# Reading a Greasy Helical Patch with an Acidic Edge

How does an antibody hold on to a surface that is mostly oily, yet edged with negative charge? The site here is built largely from helices. Leucine, isoleucine, valine and alanine side chains offer grease but few polar handles, while nearby aspartates carry charge that a binder must either answer or avoid. Large side chains can cover the grease, but they must also fit.

The target is an anti-anti-sigma factor from Actinomycetes, and the binder is an antibody Fv. Every structure and every outcome below is computed; none has been measured in a laboratory.

Target sequence: MASVSEPPSTPFEVHRDRVDPHTVHLVGELDLATRDLLAAALSEAARPGHDLVVDCSQLDFIDASGISVLVHAAGMLGEGRLRLTSLRPGPAELIDLLDLPATVPNLCRDGSTR

Starting antibody: VH: EVKLDETGGGLVQPGRPMKLSCVASGFQFNLFAMNWVRQSPEKGLEWVAQIKSLIFDYETYYSDSVKGRFTISRDDSKSSVYLQMNNLRAEDMGIYYCTSQQPKGLYWGQGTLVTVSA VL: DVVMTQTPLSLPVSLGDQASISCRSSQSLVHSAGDSLLHWYLQKPGQSPKLLIYKASNRASGVPDRFSGSGSGTDFTLKISRVEAEDLGVYFCSQTLKPPITFGGGTKLEIK

Predicted starting complex, target first:
């Protein structure tokens, strides 16, 4: 029934990949108001000892609360790695400011503009 | 530019408490761990306590010499870090610096003097 | 804890001299990304420490090019090619790789 489509007013969406259960896709803005959606998705997609791919190609914004979720997810992987791919300039600047891959050993980034 | 302003130091009798405060500006305070580091002629620079950012769940760490007596805390909404010091001893005397721990190392305030005297 | 050992403890110089300060760590300071998390600070008389060199060899903003850092792993050197009066003070090395943060004992650069 709720046939009226909502306008694109939600700042954040997270989608499980249709083929790879260990890949999620981020859309929009990740902050305190939206981080629980990501936490739930990463909890379902994470498997100890397996890589977890987080596609950031449509991620517009991230703050400390969003980064906290990523760090916690990396902690769940044991020997697996959390891989951030296709970061846009804004989120990439924050990751670089924090030197995050150097401070979280199993978190890394691929396919960035750098 | 990073700016860190410590307050709350002064003269205190042994066994008494004191609370230090530090107000930060010029950087995104909520992203970085904060430390207290003290300096004395006898021991030089000595790390005292650390509090992590929200990214690392505000976890706290203490040197063995202060564990159980000192409590570090932060309030990101005020860009502030605090050090509650209980049961102060003569060996706690020194200049206490607030520091921001960033990937390029530590950024320091100007320090606040703590004197412990009977 | 990682022990940081600086030498010399006192370094008397004439203005214009080259100065060299050594810092050794009891454990490797190389992070998995390849950087050595060793930093140098200058504390001028009456002031707090200020960042001079980060990650062994990178000058902080505003630091003159007469300062250079080198080394990797456990053995690090700070050099000043031509000492000026404004360079006098106490130099500290510090590591941020392994908690707790630890500091060298300091090297006092002073006029002969």
């Amino acid at each position: 029934m709720a046939s009226v489509s909502e306008p694109p007013s939600t700042p954040f969406e997270v989608h499980r990949d249709r083929v790879d259960p260990h890949t999620v896709h981020l859309v929009g803005e990740l902050d305190l108001a939206t981080r629980d959606l990501l936490a739930a998705a990463l909890s379902e997609a994470a498997r100890p000892g397996h890589d977890l791919v987080v596609d950031c190609s449509q991620l517009d914004f991230i703050d400390a609360s969003g980064i906290s979720v990523l760090v916690h997810a990396a902690g769940m992987l044991g020997e697996g790695r959390l891989r951030l791919t296709s970061l846009r300039p804004g989120p990439a600047e924050l990751i670089d400011l924090l030197d995050l891959p150097a401070t979280v050993p199993n978190l890394c980034r691929d396919g960035s503009t750098r | 530019e990073v700016k860190l302003d410590e307050t709350g130091g002064g003269l205190v009798q042994p066994g008494r408490p004191m609370k230090l405060s530090c107000v930060a500006s010029g950087f995104q305070f909520n992203l970085f761990a904060m430390n207290w580091v003290r300096q004395s002629p006898e021991k030089g620079l000595e790390w005292v306590a650390q509090i992590k950012s929200l990214i690392f769940d505000y976890e706290t760490y203490y040197s063995d010499s202060v564990k159980g007596r000192f409590t570090i805390s932060r309030d990101d909404s005020k860009s502030s870090v605090y050090l509650q010091m209980n049961n102060l001893r003569a060996e706690d005397m020194g200049i206490y610096y607030c520091t921001s721990q960033q990937p390029k190392g530590l950024y320091w305030g100007q320090g606040t003097l703590v004197t412990v005297s009977a | 804890d990682v022990v940081m050992t600086q030498t010399p403890l006192s370094l008397p110089v004439s203005l214009g001299d080259q100065a060299s300060i050594s810092c050794r760590s009891s454990q490797s300071l190389v992070h998995s990304a390849g950087d050595s998390l060793l930093h140098w600070y200058l504390q001028k008389p009456g002031q707090s420490p200020k960042l001079l060199i980060y990650k062994a060899s990178n000058r902080a903003s505003g630091v003159p090019d007469r300062f250079s850092g080198s080394g990797s792993g456990t053995d690090f050197t700070l050099k000043i090619s031509r000492v000026e009066a404004e360079d006098l003070g106490v130099y500290f090395c510090s590591q941020t790789l392994k908690p707790p943060i630890t500091f060298g004992g300091g090297t006092k650069l002073e006029i002969k």

HC and LC mark the binder's heavy and light chains, and residues are numbered sequentially along each chain. The parent sequence is the best design so far, starting with the antibody above.

## 1. HC N30Q

HC Asn30, in CDR-H1, only grazes target Ala64. What happens when N30Q makes this polar side chain slightly longer?

The change is predicted to be tolerated, with no clear gain or loss, so the parent sequence stays as it is. Gln30 finds no lasting partner on the target, and neighbouring HC Leu31 loses its contact with target Leu98. Asn30 contributes little to begin with, which probably explains why replacing it matters so little.

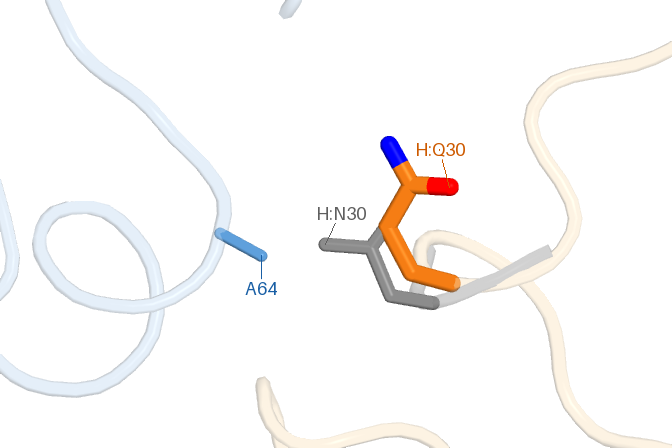
HC N30Q, with the old side chain in gray, the new one in orange and target Ala64 in blue. Only one of the repeated predictions is pictured each time, with dashes for its possible hydrogen bonds; some don't hold up in repeat predictions, and the text doesn't count them.

## 2. LC H31S and A33T

In CDR-L1, the side chain of LC His31 hydrogen-bonds to the backbone of target Ala102 and rests against that residue. LC Ala33 has no steady contact. Can H31S and A33T together improve on this?

The predicted effect is positive, and both changes join the parent sequence. Ser31 now only brushes Ala102, while Thr33 sits against target Pro101 and Ala102. The larger Thr33 may make up for what His31 gives up, but the changes arrive together, so neither can claim the credit.

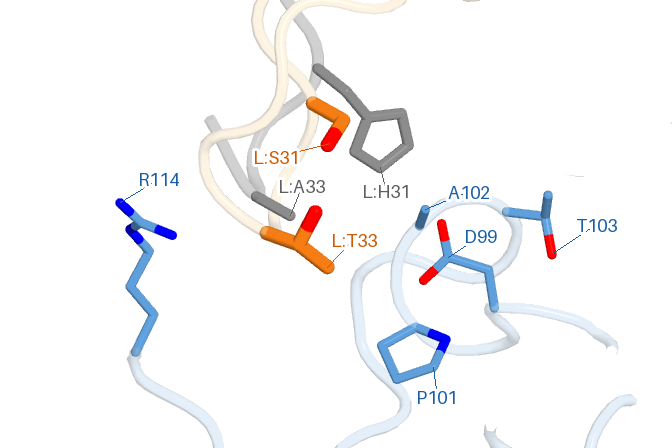
LC H31S and A33T, shown with target residues including Pro101 and Ala102.

## 3. LC S31N

LC Ser31 now makes slight contact with target Ala102. Does S31N, a somewhat larger polar residue, get more from the same spot?

It is predicted to be tolerated, about level with the parent sequence, which keeps Ser31. Asn31 touches Ala102 just as lightly. The likely reason is that one small polar side chain does much the same job here as another.

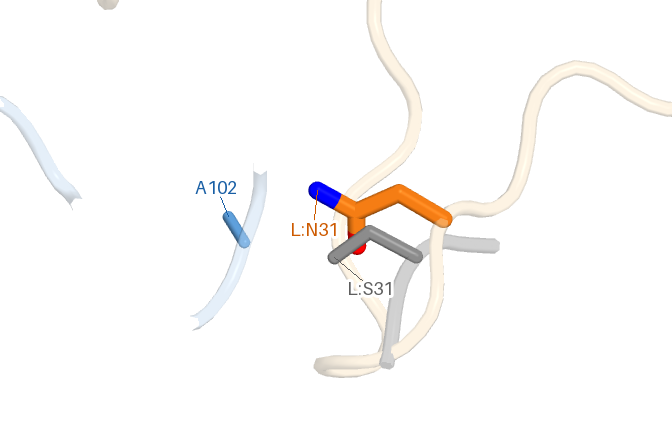
LC S31N beside target Ala102.

## 4. HC I55D and LC S31F

HC Ile55, in CDR-H2, nestles against target Ala64, Ile67 and Leu98, and LC Ser31 brushes Ala102. How does the interface respond to I55D on one chain and S31F on the other?

The pair is predicted to be severely damaging, and neither change is kept. The model no longer settles on a reliable arrangement, so there are no new contacts to interpret. Placing a charged Asp among oily side chains is a plausible cause, but the bulky Phe31 arrives at the same time and the two effects cannot be separated.

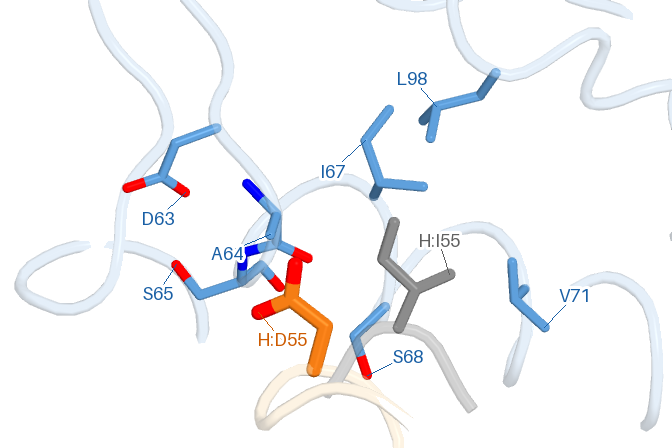
HC I55D laid onto the earlier design's pose, near target Ala64, Ile67 and Leu98.

## 5. HC L54F, HC F56M and LC S32R

HC Leu54 lightly touches target Ser65 and Ser68, while HC Phe56 lies against Val71 and Val104. The side chain of LC Ser32 hydrogen-bonds to the backbone of Pro101 and the residue also contacts Pro105; its own backbone hydrogen-bonds to Arg114. Can L54F, F56M and S32R replace all this?

The predicted effect is strongly negative, and the parent sequence is unchanged. No dependable placement emerges for the new side chains. Several established contacts are put at risk at once, including a ring and a small polar group, so the design cannot show which loss matters most.

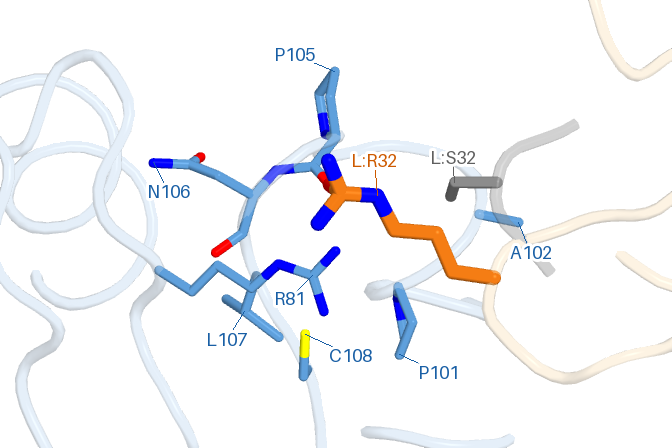
LC S32R, with target residues including Pro101, Ala102 and Pro105.

## 6. HC P103R

HC Pro103, in CDR-H3, touches target Leu98 and Asp99. What does P103R do, trading a compact, uncharged residue for a long, positive one?

This single change is predicted to be advantageous, and Arg103 enters the parent sequence. It keeps the contact with Asp99 but gives up the one with Leu98. The inferred reason is charge: a positive side chain suits a negative aspartate better than proline can.

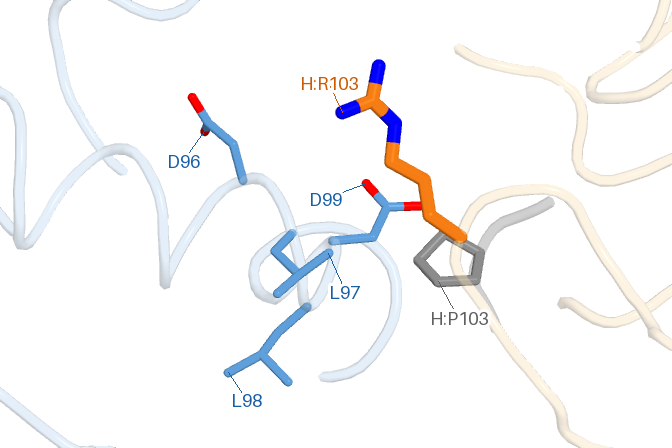
HC P103R near target Asp96, Leu97, Leu98 and Asp99.

## 7. HC F56Y and LC S31Y

HC Phe56 still covers target Val71 and Val104, and LC Ser31 now rests against Ala102. Would a tyrosine at each position, through F56Y and S31Y, serve as well?

Together they are predicted to be severely damaging, and both are dropped. The modelled complex loses its trustworthy arrangement. Tyr56 keeps an aromatic ring but adds a polar hydroxyl, while Tyr31 is far bulkier than serine; either could be at fault, and this design cannot say which.

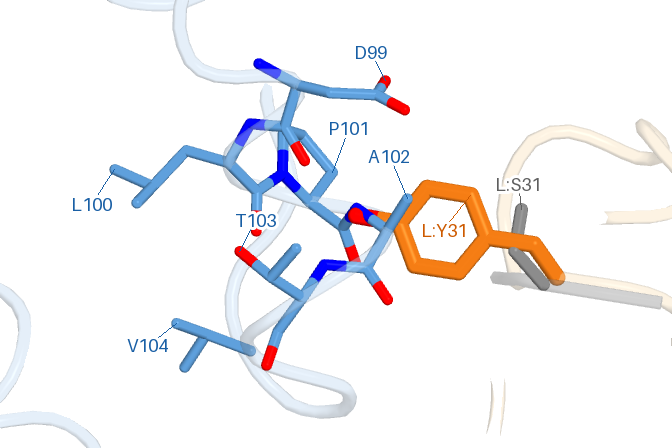
LC S31Y laid onto the earlier design's pose, near target Pro101, Ala102 and neighbouring residues.

## 8. HC F56V

Now HC Phe56 changes alone. Its partners are target Val71 and Val104, both oily. Is F56V, which stays oily but is much smaller, enough?

No: the change is predicted to be strongly damaging, and Phe56 remains. Without a reliable pose, there is no replacement contact to describe. Because nothing else differs, the loss traces to this position, and valine probably lacks the size to cover what phenylalanine covers.

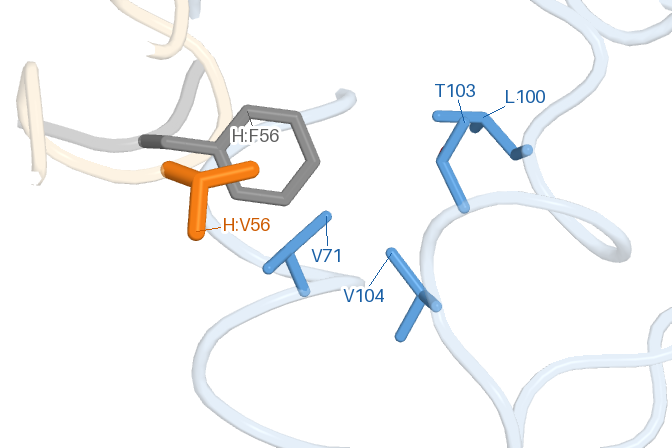
HC F56V with target Val71, Leu100, Thr103 and Val104.

## 9. HC I55S, HC R103I and LC S31R

In the parent sequence, HC Ile55 contacts target Ala64, Ile67 and Leu98, HC Arg103 lies against Asp99, and LC Ser31 meets Ala102. What follows from I55S, R103I and S31R?

The predicted effect is heavily negative, and none of the three is carried forward. The model offers no firm interface. I55S removes oily bulk and R103I removes a positive charge near an aspartate, so both are reasonable suspects, but S31R also adds size and charge, and the blame stays shared.

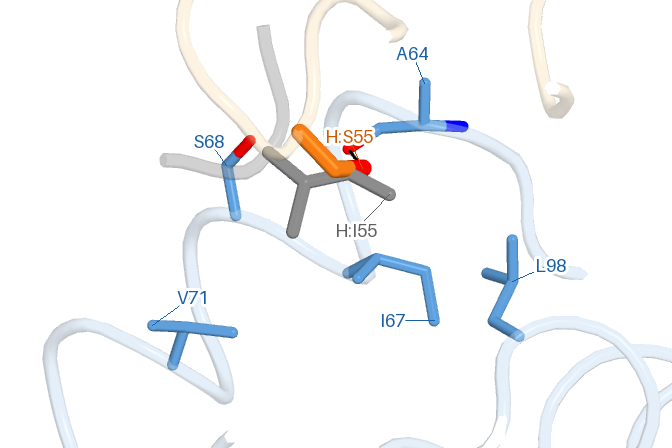
HC I55S near target Ala64, Ile67, Ser68, Val71 and Leu98.

## 10. HC F56L

HC Phe56 is again the only residue to change, and its partners are still target Val71 and Val104. Leucine is larger than valine and just as oily. Does F56L hold the site?

It is predicted to be badly damaging, so Phe56 stays. Once more the model reaches no dependable pose. Since leucine is oily and fairly large, the result suggests that grease alone is not enough and that the flat aromatic ring itself may matter.

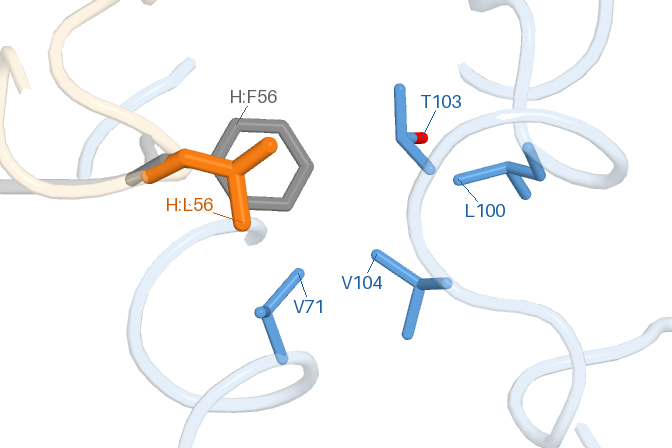
HC F56L with target Val71, Leu100, Thr103 and Val104.

## 11. HC D57G

HC Asp57, beside Phe56 in CDR-H2, makes only slight contact with target Ser68. Can D57G remove the side chain at no cost?

The change is predicted to be damaging, though less so than the swaps at Phe56, and Asp57 is retained. Gly57 has no steady contact with the target. So faint a contact hardly explains the loss; glycine's extra backbone flexibility may contribute, but that is only an inference.

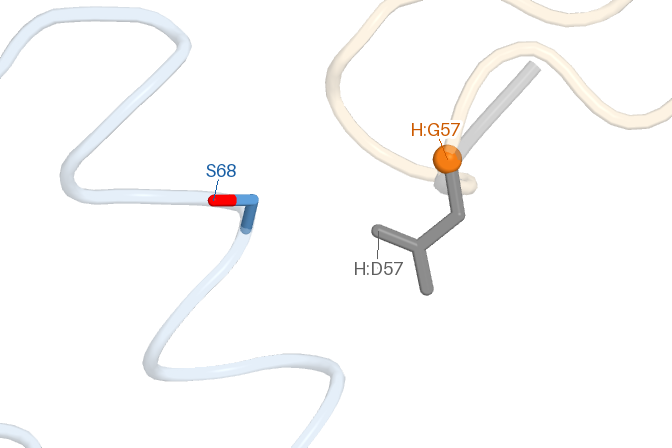
HC D57G beside target Ser68.

## 12. HC F56A, LC S32P and LC T33V

HC Phe56 covers target Val71 and Val104, the side chain of LC Ser32 hydrogen-bonds to the backbone of Pro101, and LC Thr33 rests against Pro101. What do F56A, S32P and T33V do in combination?

They are predicted to be severely damaging, and the parent sequence keeps all three original residues. No reliable contacts replace the old ones. Alanine removes most of the bulk at position 56, and proline cannot supply serine's side-chain hydroxyl, but the separate contributions remain unknown.

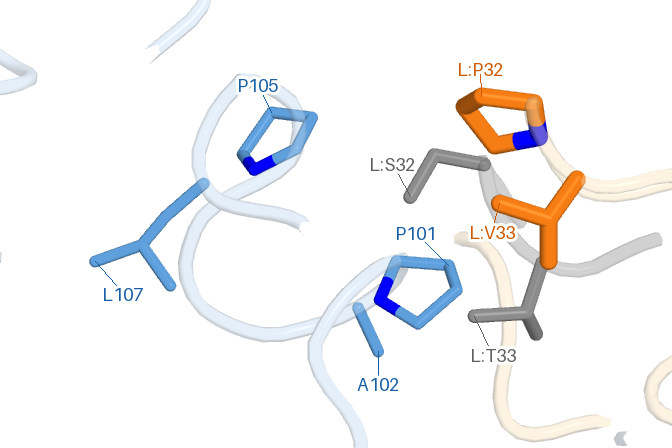
LC S32P and T33V near target Pro101, Ala102, Pro105 and Leu107.

## 13. HC F32Y

HC Phe32, in CDR-H1, sits against target Leu97. Does F32Y, which keeps the ring and adds a hydroxyl, make a fair substitute?

The predicted effect is negative, and Phe32 is kept. Tyr32 only skims Leu97 and Leu98. A likely reason is that the added polar group is poorly suited to a leucine-rich surface.

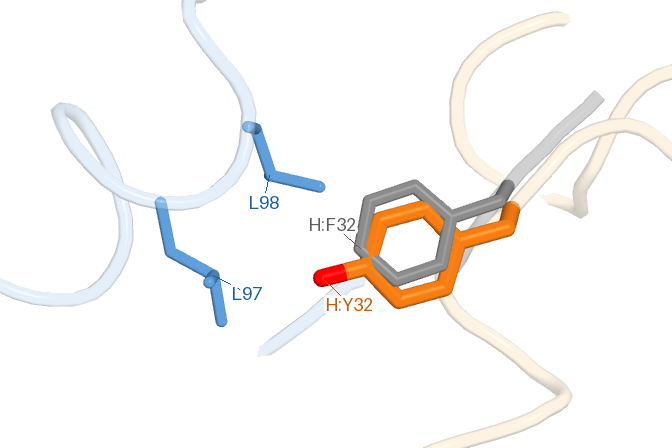
HC F32Y near target Leu97 and Leu98.

## 14. HC N30H, LC S36N and LC I101V

None of HC Asn30, LC Ser36 and LC Ile101 has a steady target contact in the parent sequence. Can N30H, S36N and I101V still make a difference?

Together they are predicted to be advantageous, and all three are adopted. His30 grazes target Ala64, while Asn36 and Val101 still make no steady contact. These contacts do not explain the gain, and no single change can be credited with it.

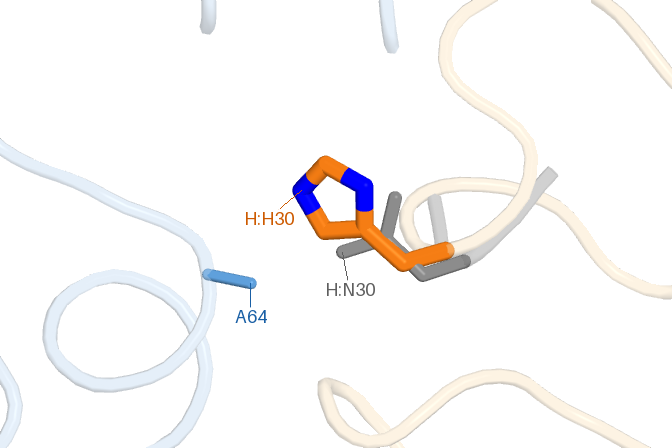
HC N30H beside target Ala64.

## The resulting antibody

This last parent sequence is the best design overall, and it is predicted to be far better than the starting antibody. It carries HC N30H and P103R, and LC H31S, A33T, S36N and I101V.

Final antibody: VH: EVKLDETGGGLVQPGRPMKLSCVASGFQFHLFAMNWVRQSPEKGLEWVAQIKSLIFDYETYYSDSVKGRFTISRDDSKSSVYLQMNNLRAEDMGIYYCTSQQRKGLYWGQGTLVTVSA VL: DVVMTQTPLSLPVSLGDQASISCRSSQSLVSSTGDNLLHWYLQKPGQSPKLLIYKASNRASGVPDRFSGSGSGTDFTLKISRVEAEDLGVYFCSQTLKPPVTFGGGTKLEIK

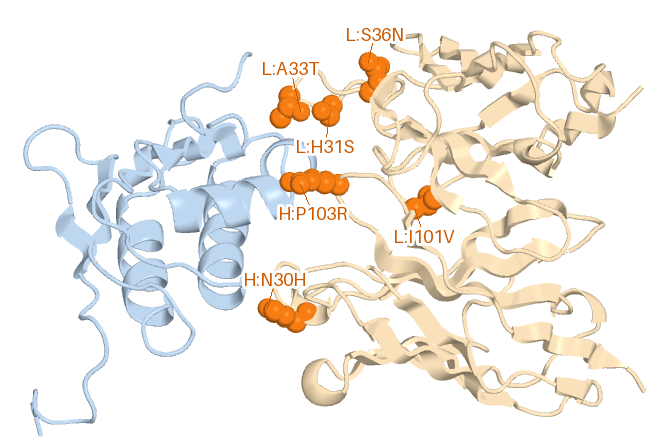
The whole final complex, with the target in pale blue, the binder in pale orange and the changed side chains as orange spheres.

## What this target wants from a binder

The predictions favor an oily heavy-chain core. HC Phe56, against target Val71 and Val104, has the clearest case: valine and leucine each fail there alone, and methionine, tyrosine and alanine fail in combinations. HC Phe32 is preferred to tyrosine against Leu97. HC Ile55 fills the space by Ala64, Ile67 and Leu98; aspartate and serine there appear only in failed combinations, so the case for an oily residue is strong but not isolated.

Near target Asp99, positive charge is favored. HC Arg103 improves on proline by itself, and in the final model its side chain also hydrogen-bonds to the backbone of Asp96. LC Lys55 forms a salt bridge with Asp99, though it is never varied. LC Asp35 places a like charge close to Asp99, an untested and possibly unhelpful feature.

Around target Pro101 and Ala102, small polar light-chain residues look suitable. Position 31 accepts serine or asparagine, while phenylalanine, tyrosine and arginine occur only in failed combinations. Keeping Ser32 and Thr33 is the cautious choice, since their replacements were also never tested alone. HC position 30 is more forgiving, and HC Asp57 is better kept than replaced with glycine.

The advice, then, is to preserve the aromatic and oily heavy-chain contacts, answer Asp99 with positive charge, and avoid crowding the light-chain edge.